Student: The target is a putative small heat shock protein from Euryarchaeota. Where does the minibinder sit on it?

Target sequence: MAALRVAPYVCAYSDENEENLHIEIELPGVDKKDITFKMQETSFSIDAARGDVRYVGTYAIGCPVDPDRAKATFRNGLLAVDVPYIQPAAEEVKQIPIAE

Starting binder: NNPIVRIEYRPYYPYEYYEEDEEYLPPPPLWIFPPPYNLKEFFKLNKESMKANGVAEAIIEFKDGSKVRFYRDGDDYKIEELN

This is the structural model for those sequences.
């Protein structure tokens, strides 16, 4: 019997300073070891199965994030992910001299 | 300047609208950030993925606290402003 494929509840928002993306995914009844969460700079995906239900989804992120700095927790059926946006190197702003 | 600051996708429960499927097909992606400036274009791009994923509605919150609800009604989509 094939699992019923459903989209989970997903919420995403940036923190107050727009430095981090926060993602929350509800996965009721799923064991942590059965969660596959993958993230790239401009996307993430979820695949999590329990019994005859399989939560699946792929999501596009319009501002690049740094997956190497992502942090994920799972508690009480909620997967919470925090990930910083990639900022351009804050960089050297050069003041251009004005010749005489 | 009133950017989108939060997006929610809500599944359609108890609508059991995925038939049992012997063949697994990955669903199309859903947009999270940044959306296009035009909300209608955003949901035009997203609506088939919302349908394929069994997503009943999306709630979009703007920086000023205003919210828009985009939801499926049959084979069409409707936009509703929330207070």
């Amino acid at each position: 019997m094939a699992a019923l494929r459903v989209a989970p509840y997903v919420c995403a928002y940036s923190d107050e300073n727009e430095e981090n993306l926060h993602i929350e995914i509800e996965l009721p009844g799923v064991d942590k070891k059965d969660i596959t969460f993958k993230m790239q700079e401009t996307s993430f995906s979820i695949d999590a199965a329990r019994g005859d239900v399989r939560y699946v989804g792929t999501y596009a992120i319009g501002c690049p994030v740094d997956p190497d700095r992502a942090k994920a927790t799972f508690r009480n059926g909620l997967l919470a992910v925090d990930v910083p946006y990639i900022q351009p190197a804050a960089e050297e702003v050069k003041q251009i001299p004005i010749a005489e | 300047n009133n950017p989108i600051v939060r997006i929610e996708y809500r599944p359609y429960y108890p609508y059991e609208y995925y038939e049992e499927d012997e063949e697994y097909l990955p669903p199309p992606p859903l947009w999270i950030f940044p959306p296009p400036y035009n909300l209608k274009e955003f949901f035009k791009l997203n609506k088939e993925s919302m349908k394929a994923n069994g997503v009943a509605e999306a709630i979009i919150e703007f920086k000023d606290g205003s919210k828009v609800r985009f939801y499926r009604d049959g084979d069409d989509y409707k936009i509703e402003e929330l207070n």

Tutor: It pairs backbone to backbone with two target strands, around Val10 to Ala12 and Thr58 to Ala60. All structures and binding effects here are computed predictions, not measurements.

Student: Binder Phe33 rests against target Ala12, Tyr13 and Leu21, with a backbone hydrogen bond to Gly62. Give me a call on F33M: keep, cut, or indifferent?

Tutor: Keep; predicted binding improves, making this the running best. Methionine retains those contacts, while binder Ile32 reaches target Leu21 and binder Lys63 forms a salt bridge with target Glu18. A flexible hydrophobic chain may fit more easily than a ring.

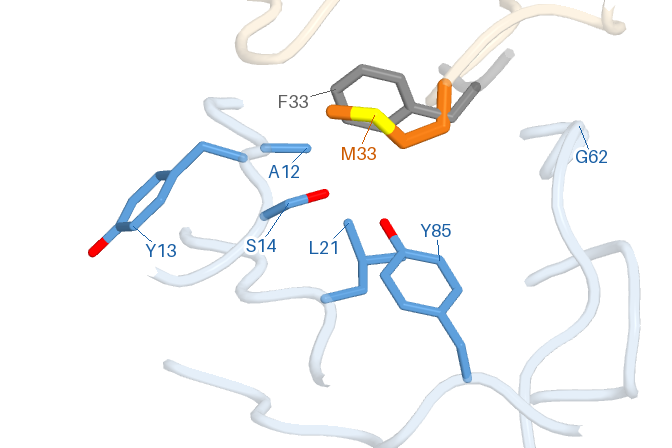
F33M near target Ala12, Tyr13 and Leu21, with the old side chain gray, the new orange and the target blue. In every panel, a dashed line is a polar contact in that particular model; the discussion ignores those that don't recur across predictions.

Student: Binder Arg6 touches target Cys11 and Tyr13, Met33 occupies its hydrophobic patch, Asn53 grazes target Ala7, and Glu16 has no steady partner. Does R6V/E16D/M33I/N53Y favour or disfavour binding?

Tutor: It strongly disfavours predicted binding. No reliable pose emerges, and no single substitution can be blamed.

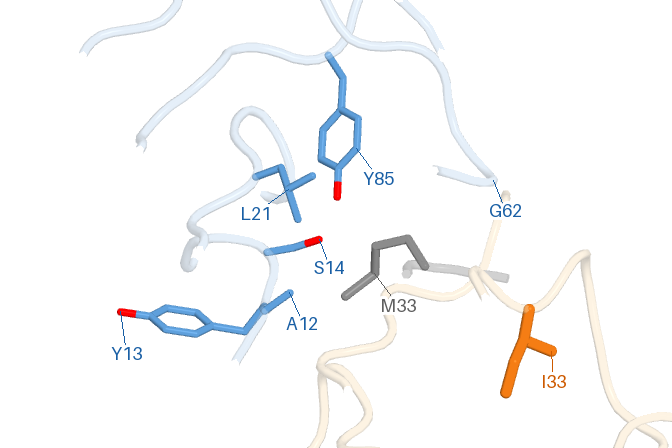
M33I overlaid on the earlier pose, near target Ala12, Tyr13 and Leu21.

Student: Binder Glu8 lies against target Tyr9 and Cys11, hydrogen bonding to the tyrosine. Would E8L leave binding unaffected?

Tutor: No, predicted binding would drop. Leucine touches both residues but loses the hydrogen bond, which probably matters.

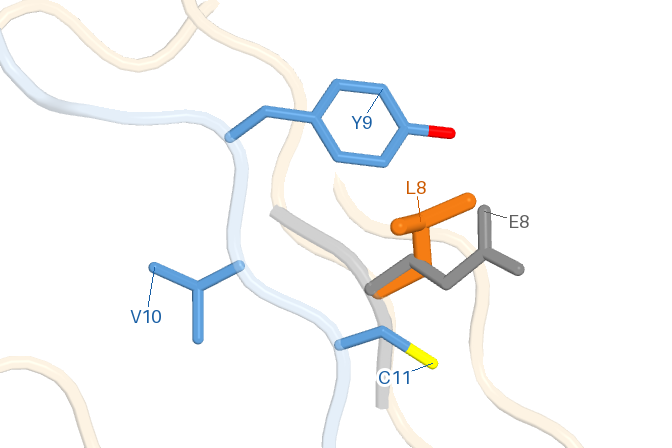
E8L beside target Tyr9 and Cys11.

Student: Binder Tyr9 pairs its backbone with target Val10. Does Y9F do anything at all?

Tutor: Yes, it weakens modelled binding. The pairing survives, but binder Ile32 loses target Leu21 and the salt bridge goes, so removing the hydroxyl may act indirectly.

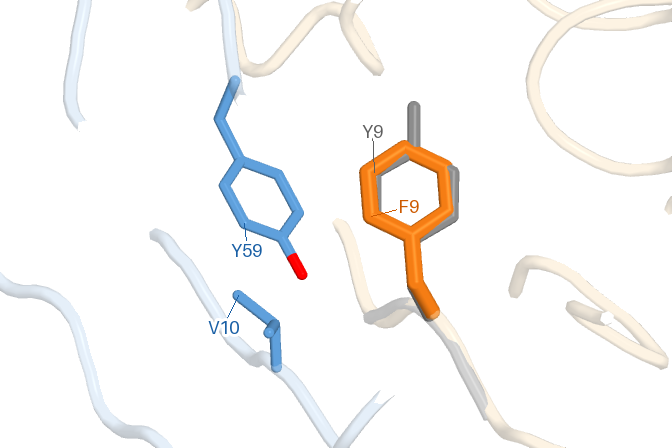
Y9F beside target Val10 and Tyr59.

Student: Binder Ile7 pairs with target Ala12, Glu8 bonds to target Tyr9, and Pro34 and Pro35 skim target Gly62. Your call on I7F/E8I/P34S/P35Y?

Tutor: Cut; predicted binding worsens. Binder Phe7 stays paired and Tyr35 meets target Cys63, but position 8 again loses its hydrogen bond, one plausible contributor.

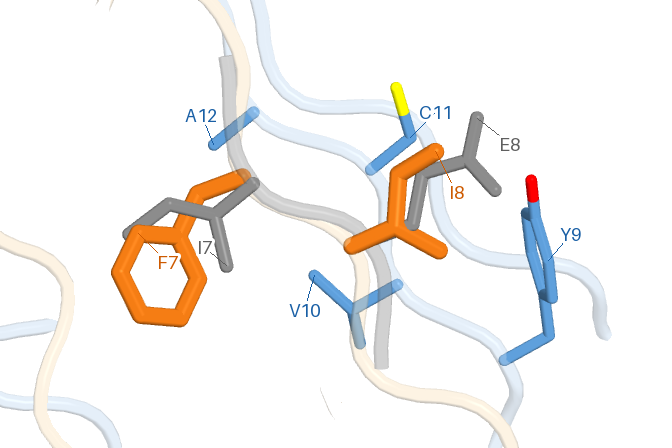
E8I and I7F near target Tyr9, Cys11 and Ala12.

Student: Binder Pro11 touches target Pro8 and Tyr9, and Glu19 brushes target Ala2. With Glu8 and Met33 changing too, comment on E8K/P11T/E19D/M33R.

Tutor: It heavily disfavours computed binding, leaving no trustworthy pose. A charge at the hydrophobic patch could contribute.

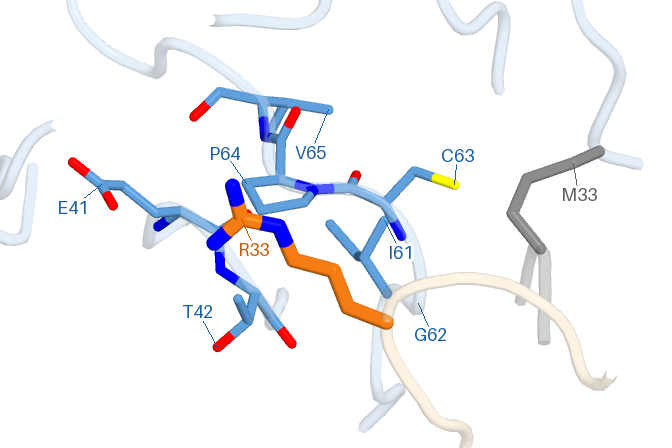
M33R overlaid on the earlier pose, near target Ile61, Gly62 and Cys63.

Student: Binder Val5 pairs with the backbone of target Ser14. Is it true that V5T would leave binding unaffected?

Tutor: No, it is expected to drop. The pairing holds, though the salt bridge to target Glu18 disappears. The local contacts don't explain why.

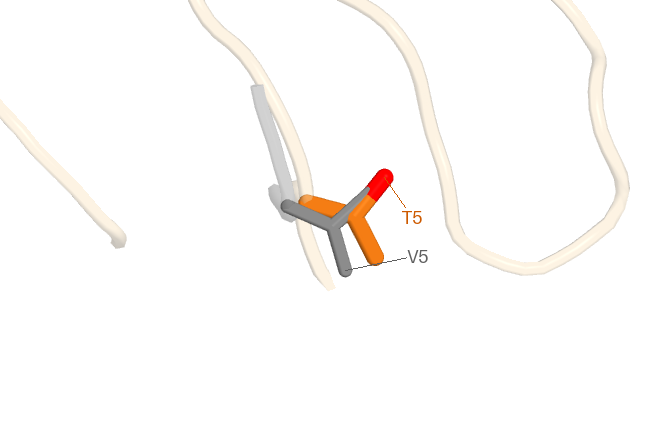
V5T, with no target residue close enough to draw.

Student: Binder Tyr15 grazes target Leu4 and Val6. Does changing it alongside the strand contacts and Met33, in E8I/Y9M/Y15L/M33R, do anything?

Tutor: Yes, it greatly weakens predicted binding. Binder Arg33 leaves the hydrophobic patch and hydrogen bonds to target Ser14 and Tyr85. Binder Met9 gains target Tyr59, while Ile8 lacks glutamate's hydrogen bond. The new contacts apparently cannot repay the losses.

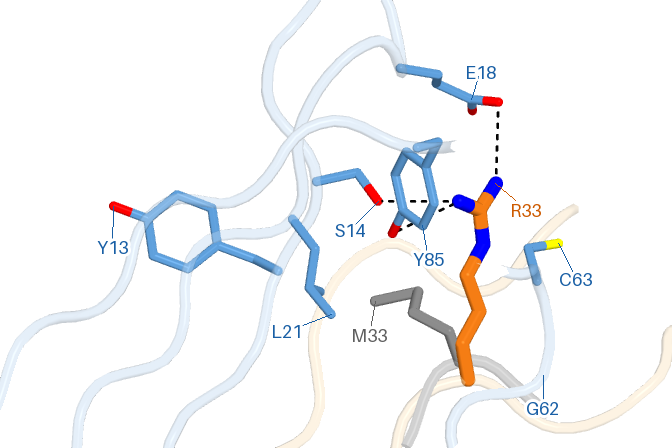
M33R among target Ser14, Leu21, Cys63 and Tyr85.

Student: Binder Leu30 and Ile32 pair along target Thr58, Ala60 and Gly62, and both touch target Tyr59. Binder Tyr17 lies against target Leu4 and Arg5. Keep or cut Y15D/Y17D/L30I/I32P?

Tutor: Cut; modelled binding worsens sharply. The pose shifts, binder Ile30 only skims target Ala60, and the other new residues have no lasting contact. Proline lacks a backbone NH, so it probably disrupts strand pairing.

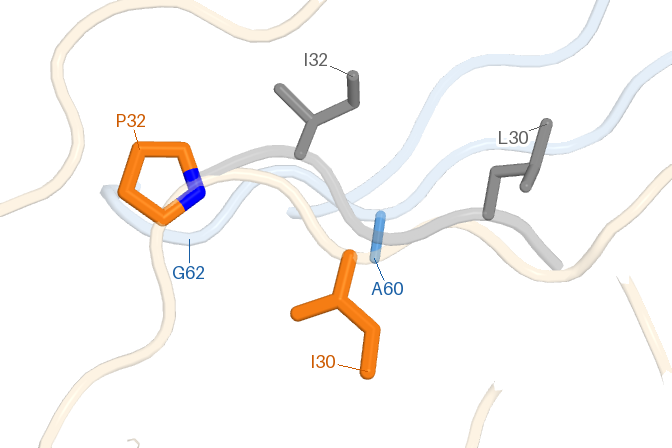
I32P and L30I near target Ala60 and Gly62, with the old binder overlaid on the new pose.

Student: Binder Arg10 leans on target Tyr9. Does V5R/R10D/Y17R/L30I, which also replaces Tyr17 and the paired Val5 and Leu30, favour binding?

Tutor: It strongly disfavours it in the prediction. Without a dependable pose, the cause stays unclear.

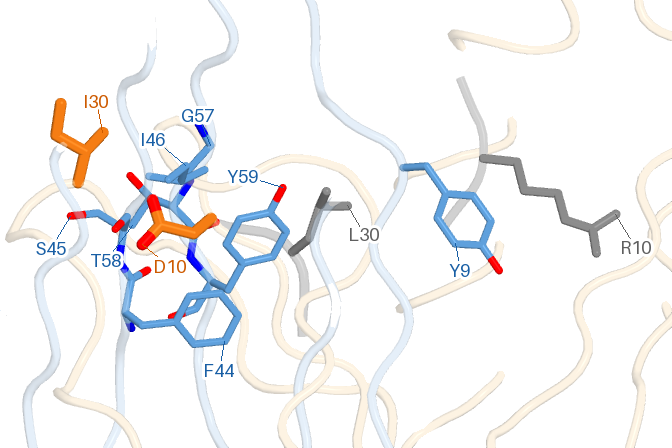
L30I and R10D overlaid on the earlier pose, near target Tyr9, Thr58 and Tyr59.

Student: Binder Pro34 only brushes target Gly62. Would P34Y leave binding unaffected?

Tutor: Yes, predicted binding is essentially unaffected, and the running best stays. Tyrosine also just brushes that glycine, so its ring seems to add little.

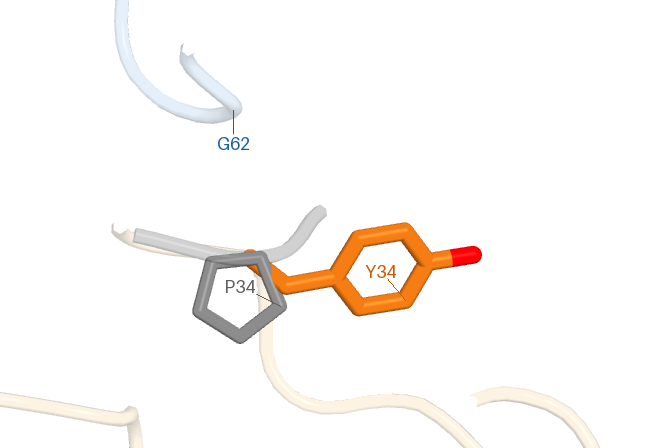
P34Y beside target Gly62.

Student: Back at binder Tyr9, paired with target Val10, does Y9V do anything?

Tutor: Yes, it weakens computed binding greatly. The pairing persists, but binder Pro29, Ile32 and Lys63 lose target Ala60, Leu21 and Glu18, respectively. A large ring here may support the surrounding interface.

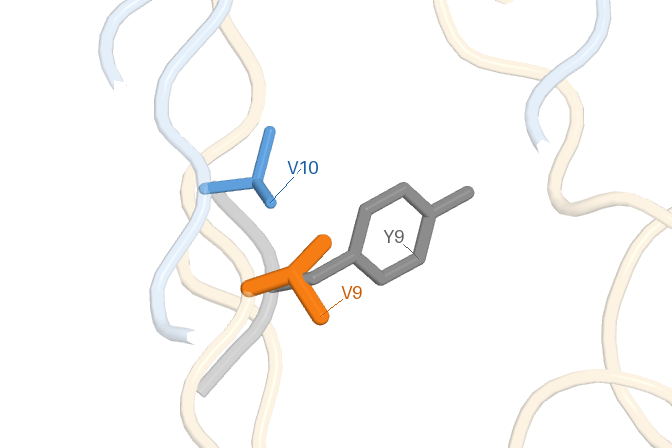
Y9V beside target Val10.

Student: Binder Tyr15 and Tyr17 sit by target Leu4, Leu30 on target Tyr59, and Asn53 near target Ala7. Your call on Y15E/Y17Q/L30Q/N53D?

Tutor: Cut; predicted binding is far worse. Binder Gln30 keeps its backbone bonds but loses target Tyr59, Gln17 moves to target Val6, and Glu15 has no steady partner. Lost hydrophobic packing is a likely cause.

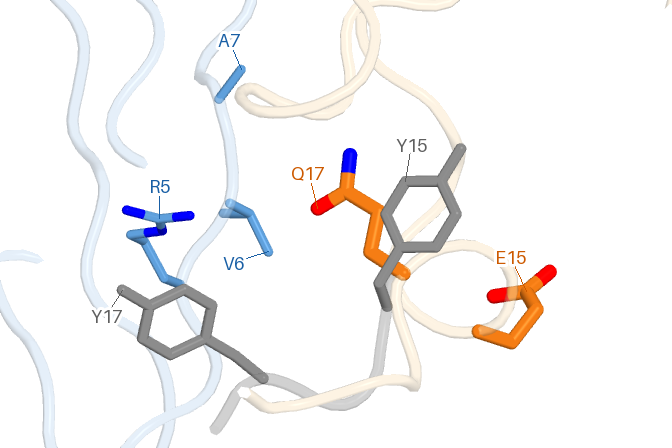
Y17Q and Y15E near target Arg5, Val6 and Ala7, with the old binder overlaid on the new pose.

Student: Binder Glu20 forms a salt bridge with target Arg5, and binder residues 7 to 9 run along target Tyr9 to Ala12. Comment on I7V/E8Q/Y9L/E20D.

Tutor: It disfavours modelled binding. Binder Gln8 and Asp20 preserve the polar contacts, and Leu9 touches target Val10 and Tyr59. Yet the Ile32 contact with target Leu21 and the bridge to target Glu18 go, echoing the single substitutions at position 9.

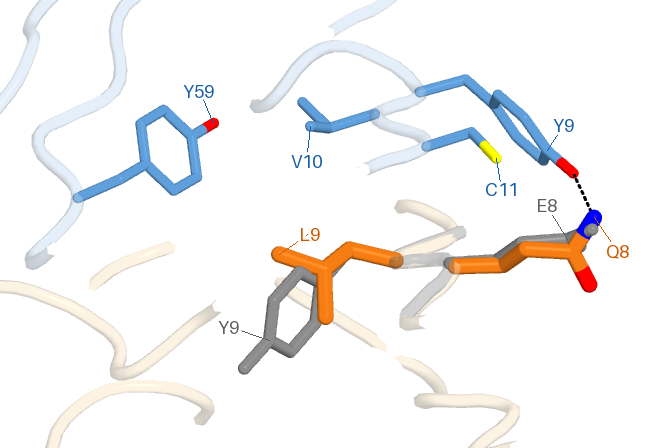
E8Q and Y9L near target Tyr9, Val10, Cys11 and Tyr59.

Student: Binder Tyr9 pairs with target Val10, Trp31 covers target Ala60 and Gly62, Val55 grazes target Ala7, and Lys67 has no steady partner. Would Y9F/W31H/V55I/K67R leave binding unaffected?

Tutor: No, predicted binding would rise greatly, and this mutant becomes the running best. Binder His31 keeps target Ala60, Ile32 trades target Leu21 and Phe44 for Ile61, and binder Lys63 adds packing against target Glu18. Since Y9F alone hurts, the gain presumably comes from its companions or the combination.

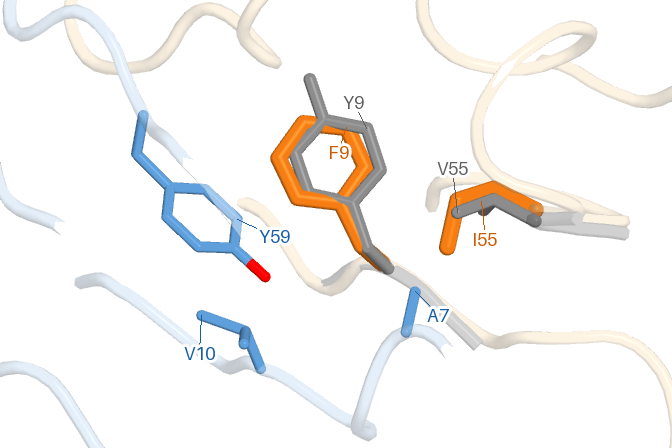
Y9F and V55I near target Ala7, Val10 and Tyr59.

Student: Binder Glu16 makes no lasting target contact. Does E16Y do anything?

Tutor: Yes, it sharply weakens predicted binding. Tyrosine finds no partner either, while binder Pro14 loses target Val6 and Met33 loses a backbone bond to target Cys63. The effect looks indirect, perhaps through a reshaped loop.

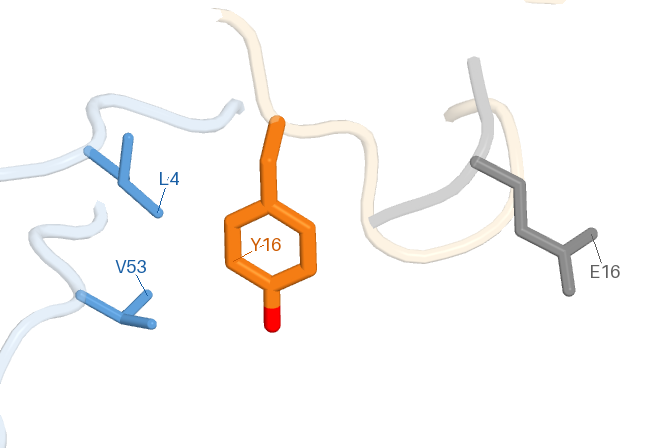
E16Y with target Leu4 and Val53, the old binder overlaid on the new pose.

Student: Binder Pro26 also lacks a steady contact. Keep, cut, or indifferent on P26E?

Tutor: Indifferent; computed binding is flat, so it is not carried forward. Glutamate hydrogen bonds to target Thr58, perhaps only offsetting the cost of shedding water.

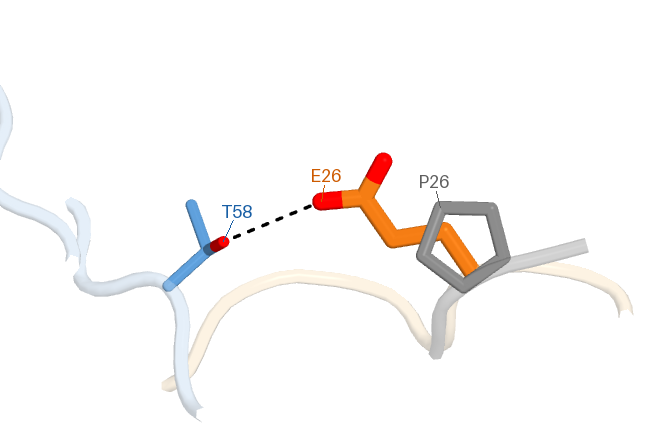
P26E beside target Thr58.

Student: Which design is best overall?

Tutor: The one carrying F33M plus Y9F/W31H/V55I/K67R, predicted to bind far better than the start: NNPIVRIEFRPYYPYEYYEEDEEYLPPPPLHIMPPPYNLKEFFKLNKESMKANGIAEAIIEFKDGSRVRFYRDGDDYKIEELN

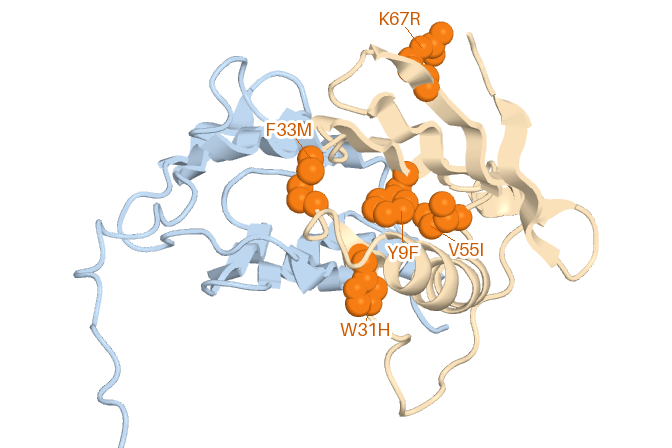
The final complex, with the target pale blue, the binder pale orange and side chains that differ from the start as orange spheres.

Student: What does this target want from a binder?

Tutor: The predictions favour backbone pairing along both strands: binder positions 5, 7 and 9 with target Ser14, Ala12 and Val10, and binder 30, 32 and 33 with the target stretch from Thr58 to Cys63. Among binder side chains, they favour valine at 5, a hydrogen bond partner for target Tyr9 at 8, an aromatic ring at 9, hydrophobic residues at 30 and 32, methionine at 33, and Lys63 facing target Glu18. Phe9 is favoured only together with His31, Ile55 and Arg67.

They argue against valine at binder position 9 and tyrosine at 16. On the weaker evidence of combined substitutions, they also discourage proline at 32, arginine at 33, and small polar or charged replacements at 15, 17 and 30.